# Editing an antibody Fv against a Microbacterium DUF222 protein

The target was a DUF222 domain-containing protein from Microbacterium, possibly a single domain of it.

Target sequence: MTTIDQRCADILAPATELLAATVSAGFNQTGIPSALEAARELRAVLAQGTDGISSDTYLDWHATADDMLESMIRELEQGDPVAARKILTDPRLGLHKLTIACAGMPGW

Starting Fv, with heavy chain (HC) and light chain (LC) each numbered sequentially: VH: QVQLKQSGPGLVQPSQSLSITCTVSGFALILSTIHWVRQSPGKGLEWLGVIEIFDPTSYNTPFTSRLSINKDNSKSQVFFKMNSLQSNDTAIYYCARHHNADKGVFHYWGQGTLVTVSA VL: DILLTQSPVILSVSPGERVSFSCRASQSISNNLHWYQQRTNGSPRLLIKYASTLMDGIPSRFSGSGSGTDFTLSINSVESEDIADYYCQQGYEQPYTFGAGTKLELK

Structure prediction before any mutation:
Amino acid sequence: MTTIDQRCADILAPATELLAATVSAGFNQTGIPSALEAARELRAVLAQGTDGISSDTYLDWHATADDMLESMIRELEQGDPVAARKILTDPRLGLHKLTIACAGMPGW
Amino acid sequence: QVQLKQSGPGLVQPSQSLSITCTVSGFALILSTIHWVRQSPGKGLEWLGVIEIFDPTSYNTPFTSRLSINKDNSKSQVFFKMNSLQSNDTAIYYCARHHNADKGVFHYWGQGTLVTVSA
Amino acid sequence: DILLTQSPVILSVSPGERVSFSCRASQSISNNLHWYQQRTNGSPRLLIKYASTLMDGIPSRFSGSGSGTDFTLSINSVESEDIADYYCQQGYEQPYTFGAGTKLELK
């Protein structure tokens, strides 16, 4: 069982790393390996499931988050970090709802 | 703990530029939205603009031609620059942060930077 | 731009009295009205968000009410530490705007 507080604590580092690496990869291709690693780490946290999580905002984000990350990974593997960043920063499907769900928690 | 720390006070000559750095801690700037607000005797508290989580900026209309807000996420710093200052720009300038769930609510404020534009 | 009109300009009260601060918006802003306290030489401090939600760490003597265009901040028993300026702020739409403030003083 995971509370929303614990999930936000677990997601913070991989989400932060994913954003930072994806921005870096957009300036040059050397950031792609780091972005791929961060995306895969974030997927691993999501794979733990949602038992105990009662935040509707988080659950709404979670429901499509793995598909979003898979699409990002595909763009990164094709050498297109700009497209990957657009997926990650999409206001409907990207990380924005996660930042809302975790707002006010340590580090967020 | 969340903190927003601003660079110190400034004396600016008319027509010159103002630069303020807001250094943040206790949260990841890359995941955050930072606003700027000033407080002057003439107009009280006045929202100036915002730099959002993914870098888009919005500026209050009177300032669009002379204000720029930028950030360096790796240094946890937000940079405020305003050009062409005049005496009515004398004010205390604040950076402020909202929780992303609460757009338009200013949960945390920097300590303020007093800017005096000399006559 | 949404105008917020605060009244009165100054409230002079004795310790222990109940006080109310008024904020009126030039158009409906639903519950998107937030209240701040600012002590001398201090930064604004969020007291109440969304008209009535008291922030953690704010004394329970503070309360807020209203929706639409008319909003009220209340202190049910004023203490000396409450001496400050009080501002309302709308978060309904950019540009976000503030009222001109109400000064609370003890007398």

All structures and effects on binding described here were computed, not measured.

## 1. HC H99R

HC H99, in CDR-H3, lay against target A103 and G104. With arginine there, the variant was less likely to bind, by the model, and the starting design remained the reference. No reliable pose emerged. A long, charged side chain may have suited these small, uncharged loop residues poorly.

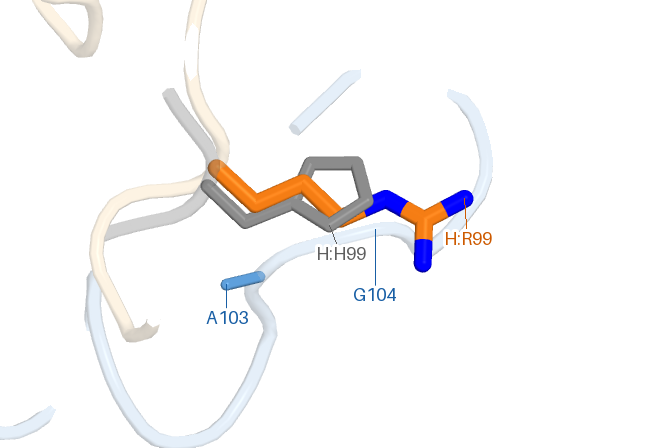
HC H99R near target A103 and G104, with the old side chain gray, the new one orange and target residues blue. Each close-up shows one of several predicted models, with close polar atoms joined by dashes; the description keeps to bonds found in a majority of the models.

## 2. HC F27Y and F54M

HC F27, in CDR-H1, grazed target G107 and W108, while HC F54, in CDR-H2, packed against target L19 and T89. The pair of edits was predicted to impair binding severely. The complex could not be modelled with confidence, and neither edit could be singled out.

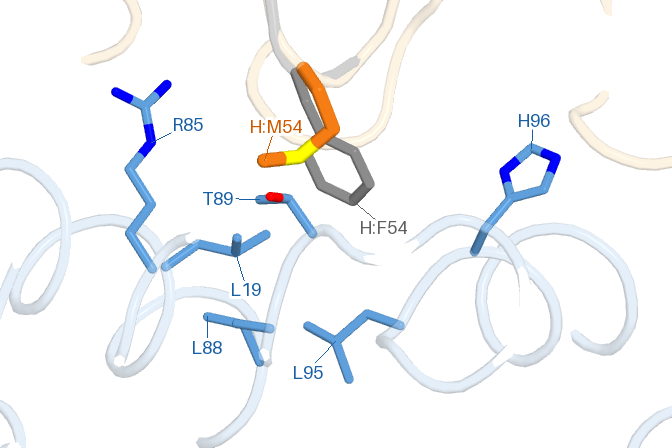
HC F54M overlaid on the reference pose, with target L19, R85, L88, T89, L95 and H96.

## 3. HC F54Y and LC Y92D

One edit added a hydroxyl to the HC F54 ring, which touched target L19 and T89. The other put a charge in CDR-L3 at LC Y92, which had no lasting target contact. Together they were expected to reduce affinity. The pose was uncertain, leaving the cause unresolved.

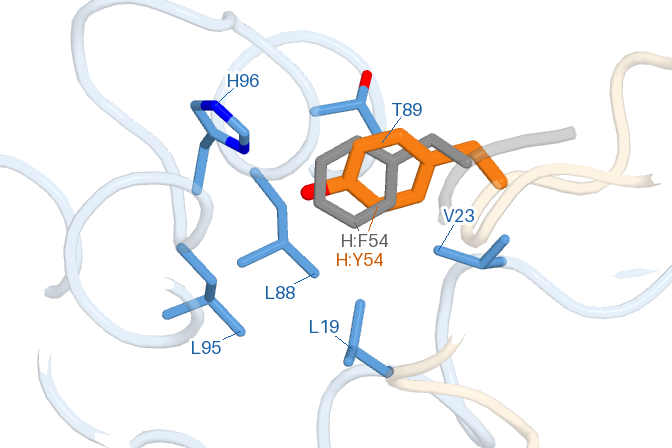
HC F54Y among target L19, V23, L88, T89, L95 and H96.

## 4. HC I30V

HC I30, in CDR-H1, rested on helical target residues L19 and A20. Shortening it was predicted to leave binding essentially unchanged, and the reference stood. Valine kept L19 but lost A20, and the backbone hydrogen bond from HC A28 to target G107 also disappeared. A smaller β-branched side chain seemed sufficient.

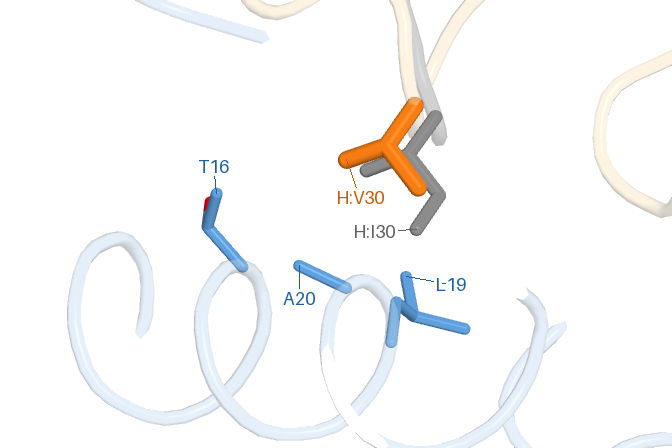
HC I30V beside target T16, L19 and A20.

## 5. HC L31F, I53L and H99L, with LC E93S

HC L31 touched target L19 and W108, HC I53 touched target T99, and HC H99 touched target A103 and G104. LC E93 had no persistent contact. This variant was more likely to bind, by the model, and became the reference.

HC F31 kept the old contacts and added target L12, A15, T16 and T99. HC L53 added target H96, HC L99 retained only target G104, and LC S93 made no steady contact. The larger ring plausibly filled a mostly nonpolar patch better, although the credit could not be divided among the edits.

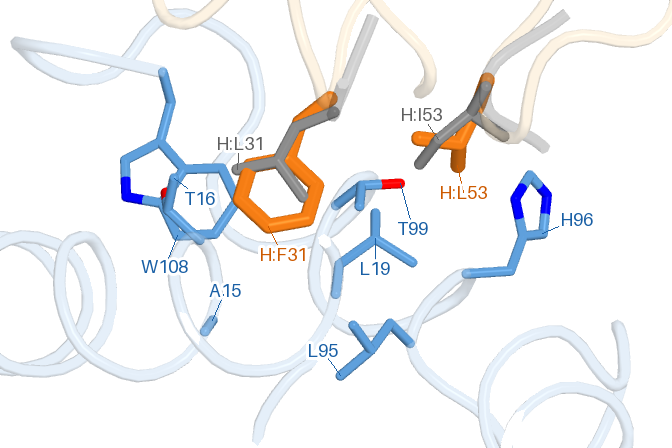
HC L31F and I53L with target A15, T16, L19, L95, H96, T99 and W108.

## 6. HC P56E

HC P56, in CDR-H2, made no consistent contact with the target. Glutamate was expected to enhance affinity and was carried forward. It formed no steady contact either, and HC N100 stopped packing against target T99, so the contacts did not explain the gain. Removing proline may have relaxed the loop.

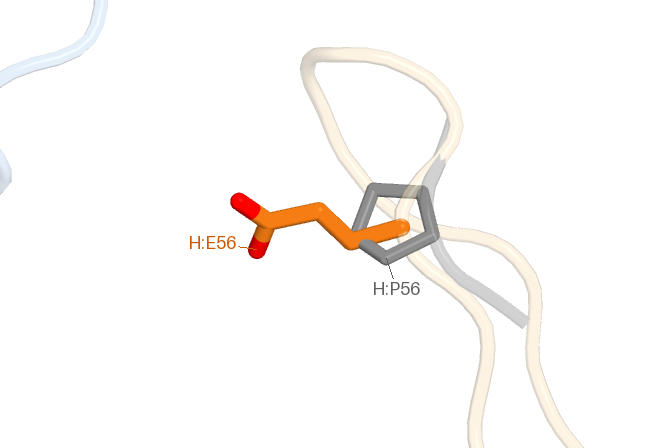
HC P56E, with no target residue near enough to draw.

## 7. HC F27T and A101Q

HC F27 brushed target G107 and W108, and HC A101, in CDR-H3, brushed target I100 and A103. By the model, the variant was much less likely to bind. It gave no dependable pose. Losing the ring could have unsettled CDR-H1, or glutamine could have crowded the interface.

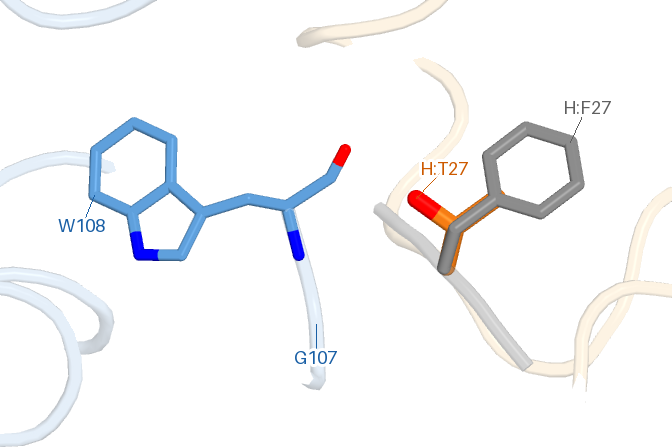
HC F27T near target G107 and W108.

## 8. HC L53T

In the reference, HC L53 packed against target T99. Threonine was predicted to impair binding greatly. It held no stable target contact, suggesting that a short, polar side chain could not reach the helix as leucine and isoleucine had.

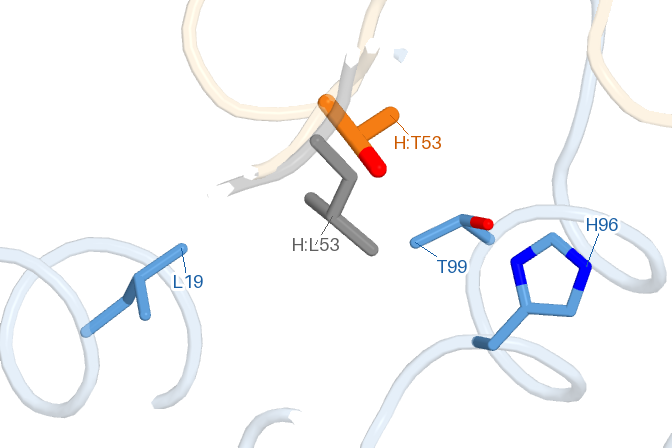
HC L53T with target L19, H96 and T99.

## 9. HC F27L, F31I, F54N and L99F

HC F31 covered target L12, A15, T16, L19, T99 and W108, and HC F54 met target L19, V23 and T89. HC F27 lightly touched target G107 and W108, as HC L99 did target A103 and G104. A large reduction in affinity was expected, and no trustworthy pose was found. Removing the rings at HC 27, 31 and 54 together probably cost too much packing, though no edit was isolated.

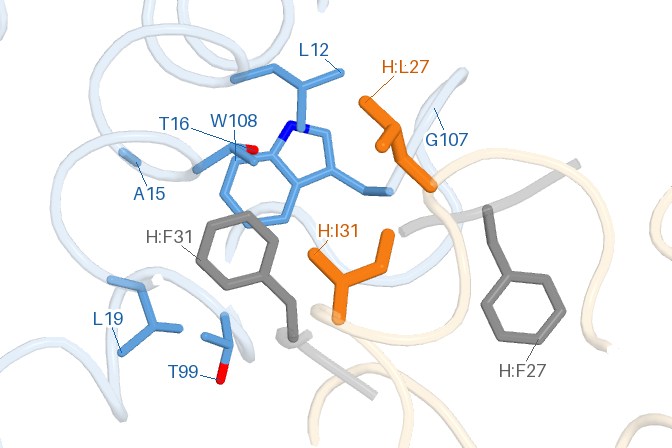
HC F31I and F27L overlaid on the reference pose, with target L12, A15, T16, L19, T99, G107 and W108.

## 10. HC F31S

This edit alone replaced the ring that spanned target L12, A15, T16, L19, T99 and W108. The variant was far less likely to bind, by the model, and lacked a well-defined pose. Serine presumably left the patch unfilled, supporting a need for hydrophobic bulk here.

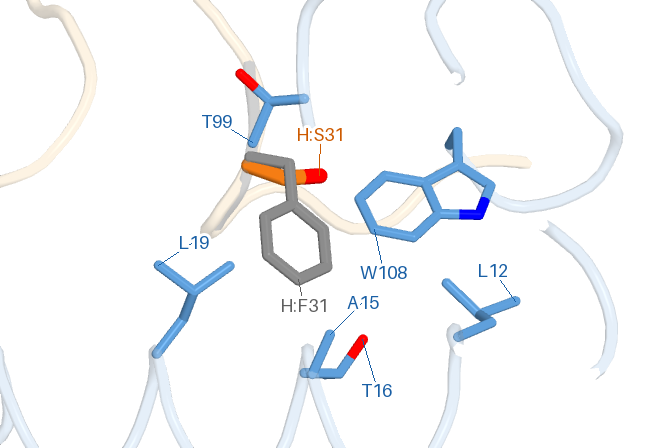
HC F31S facing target L12, A15, T16, L19, T99 and W108.

## 11. HC F54Y

HC F54 sat against target L19, V23 and T89. Tyrosine, this time as the only edit, was predicted to improve binding and entered the reference.

HC Y54 packed against target L19, T89 and H96 and hydrogen-bonded to the backbone of target L88 and L95. HC L53 also gained target L95, and HC N100 regained its packing on target T99. The hydroxyl likely anchored the ring to backbone groups that phenylalanine could not satisfy. The loss in variant 3 may therefore have come from LC Y92D or from the earlier sequence background.

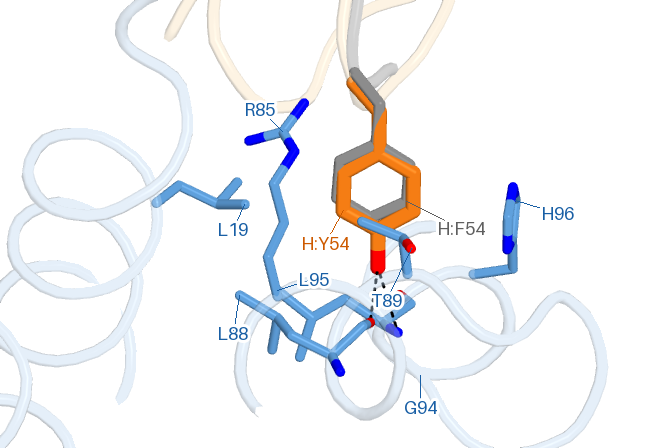
HC F54Y among target L19, R85, L88, T89, G94, L95 and H96.

## 12. HC A28T and N100V

HC A28, in CDR-H1, shared a backbone hydrogen bond with target G107. HC N100, in CDR-H3, hydrogen-bonded to target T99 and packed against it and target I100. These edits were expected to reduce affinity sharply.

HC T28 kept its bond and added another to the G107 backbone. HC V100 kept the packing but lost the hydrogen bond. That loss was a plausible cause, but threonine could also have strained CDR-H1.

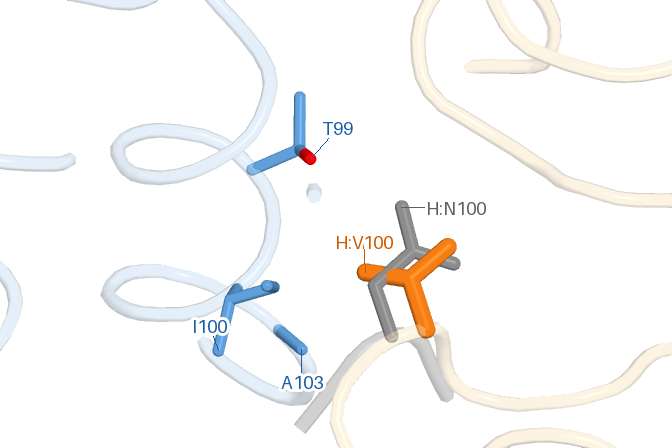
HC N100V beside target T99, I100 and A103.

## 13. HC Y54H and L99A

HC Y54 touched target L19, T89 and H96 and bonded to the backbone of target L88 and L95. HC L99 only skimmed target A103 and G104. Binding was predicted to be badly impaired, and the pose became uncertain. Histidine may have been too short to make tyrosine's bonds, though alanine's share was unknown.

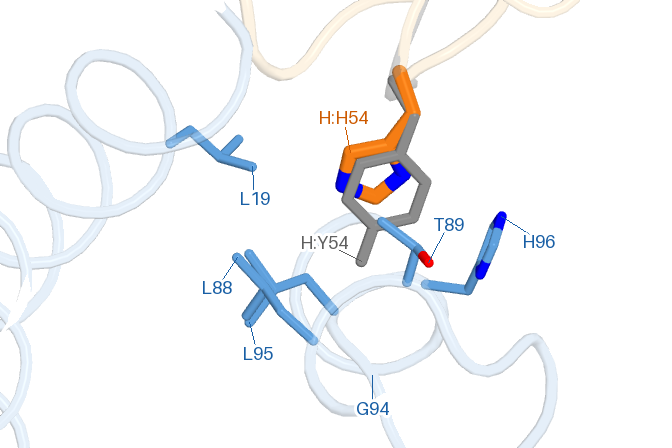
HC Y54H overlaid on the reference pose, with target L19, L88, T89, G94, L95 and H96.

## 14. HC A28P

HC A28 met target G107 through a backbone hydrogen bond. Proline made the variant much less likely to bind, by the model. It packed against target G107 and W108, but the bond was gone. Proline has no amide hydrogen to donate and restricts the backbone. Since variant 4 tolerated losing this bond, distortion of the loop probably contributed.

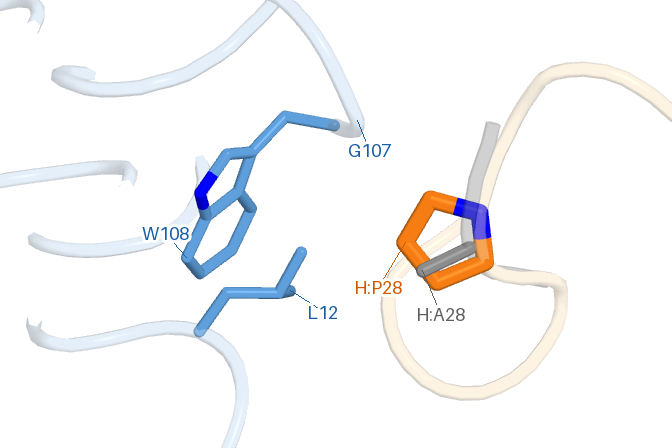
HC A28P near target L12, G107 and W108.

## 15. HC I30L

HC I30 lay on target L19 and A20. Its isomer leucine was expected to reduce affinity substantially. It kept both contacts and added target T16, so lost contact was not the explanation. Given that valine was tolerated, branching at the β-carbon may have mattered for the fit.

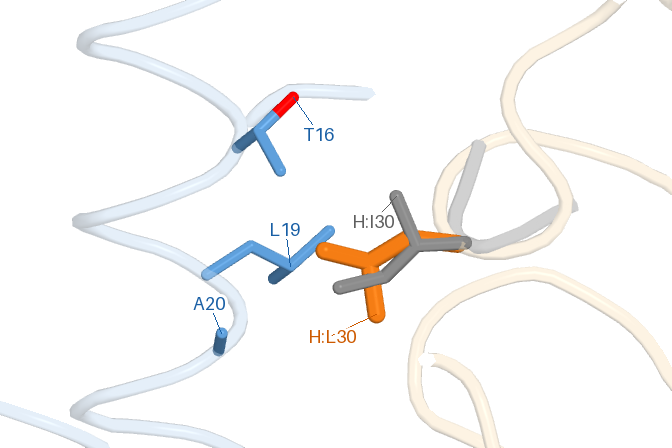
HC I30L beside target T16, L19 and A20.

## 16. HC L53V, R97T, L99F and N100G

HC L53 packed against target L95, H96 and T99, and HC R97, in CDR-H3, hydrogen-bonded to the backbone of target W108. HC L99 grazed target A103 and G104, while HC N100 bonded to target T99 and touched target I100. The combination was predicted to impair binding heavily and yielded no credible pose. Shortening HC 53, 97 and 100 likely removed several anchors, but the individual effects were inseparable.

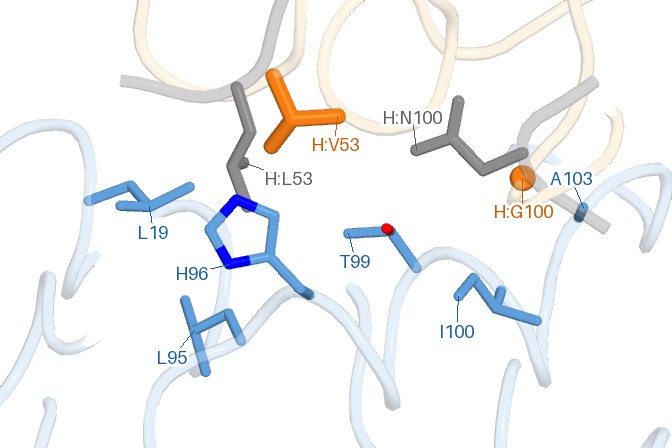
HC L53V and N100G overlaid on the reference pose, with target L19, L95, H96, T99, I100 and A103.

## 17. HC F27M

HC F27 made only glancing contact with target G107 and W108. With methionine, a steep reduction in affinity was expected. The same light contacts remained, while HC L53 lost target L95. Direct contact explained little, so the ring may have served mainly to hold CDR-H1 in shape.

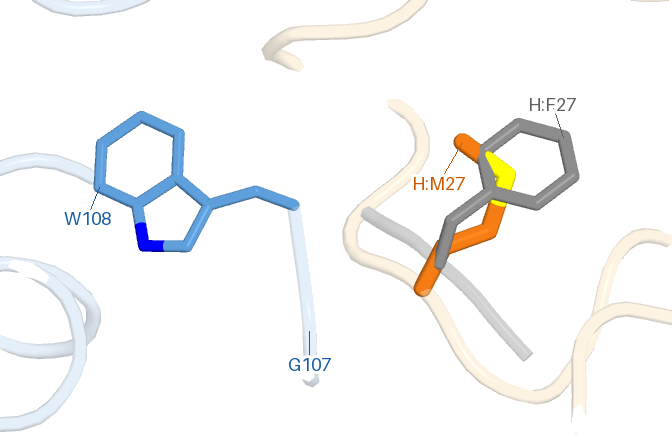
HC F27M near target G107 and W108.

## 18. HC S32A and H98Q

Neither HC S32, in CDR-H1, nor HC H98, in CDR-H3, touched the target consistently. The pair was predicted to improve binding and became the reference. The new residues made no steady contact either, but HC F27 now packed against target W108. A shift in the loops was a possible reason, attributable to neither edit alone.

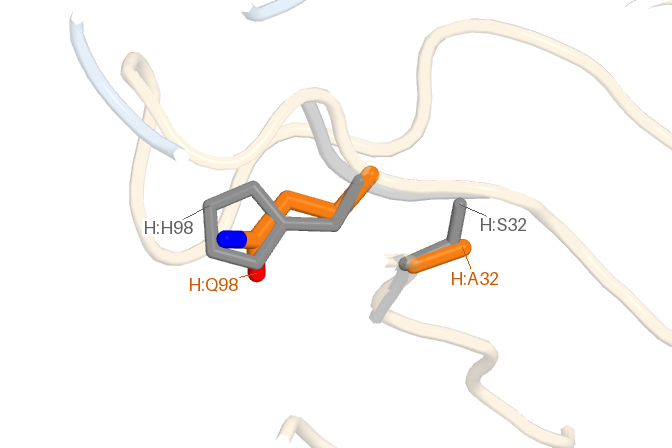
HC S32A and H98Q, with no target residue near enough to draw.

## The final design and what the target wants

Variant 18 was the best overall, carrying HC L31F, S32A, I53L, F54Y, P56E, H98Q and H99L, and LC E93S. By the model, it was far more likely to bind than the starting design, and its interface was confidently predicted.

Final sequence: VH: QVQLKQSGPGLVQPSQSLSITCTVSGFALIFATIHWVRQSPGKGLEWLGVIELYDETSYNTPFTSRLSINKDNSKSQVFFKMNSLQSNDTAIYYCARQLNADKGVFHYWGQGTLVTVSA VL: DILLTQSPVILSVSPGERVSFSCRASQSISNNLHWYQQRTNGSPRLLIKYASTLMDGIPSRFSGSGSGTDFTLSINSVESEDIADYYCQQGYSQPYTFGAGTKLELK

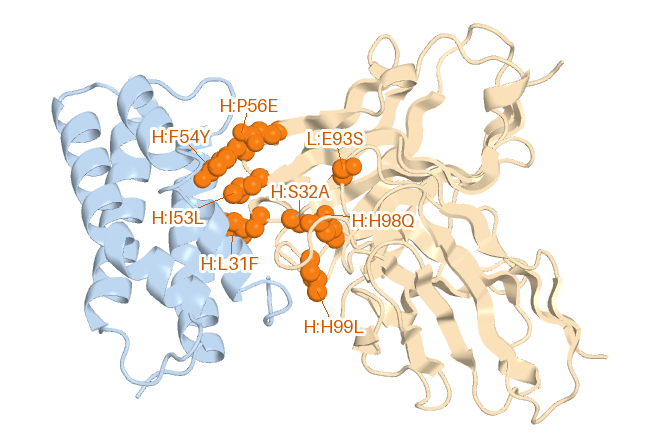
The final complex, with the target pale blue, the binder pale orange and side chains that differ from the start as orange spheres.

The predictions favored an HC interface built on hydrophobic packing and a few hydrogen bonds. HC 31 needed bulk, with phenylalanine spanning target L12, A15, T16, L19, T99 and W108. Tyrosine suited HC 54, where it both packed and bonded to the backbone of target L88 and L95. Leucine at HC 53 reached target L95, H96 and T99, and β-branched isoleucine or valine at HC 30 fitted against target L19.

The favored design also kept HC F27 against target W108, HC A28 bonded to target G107, HC R97 bonded to the W108 backbone and HC N100 bonded to target T99. HC R97 and N100 were changed only alongside other edits, so their importance was less certain.

The predictions argued against small polar residues at HC 31 or 53, methionine at HC 27, proline at HC 28, leucine at HC 30 and arginine at HC 99. Extra contacts did not guarantee better predicted binding, and loop positions with no steady target contact were still worth varying.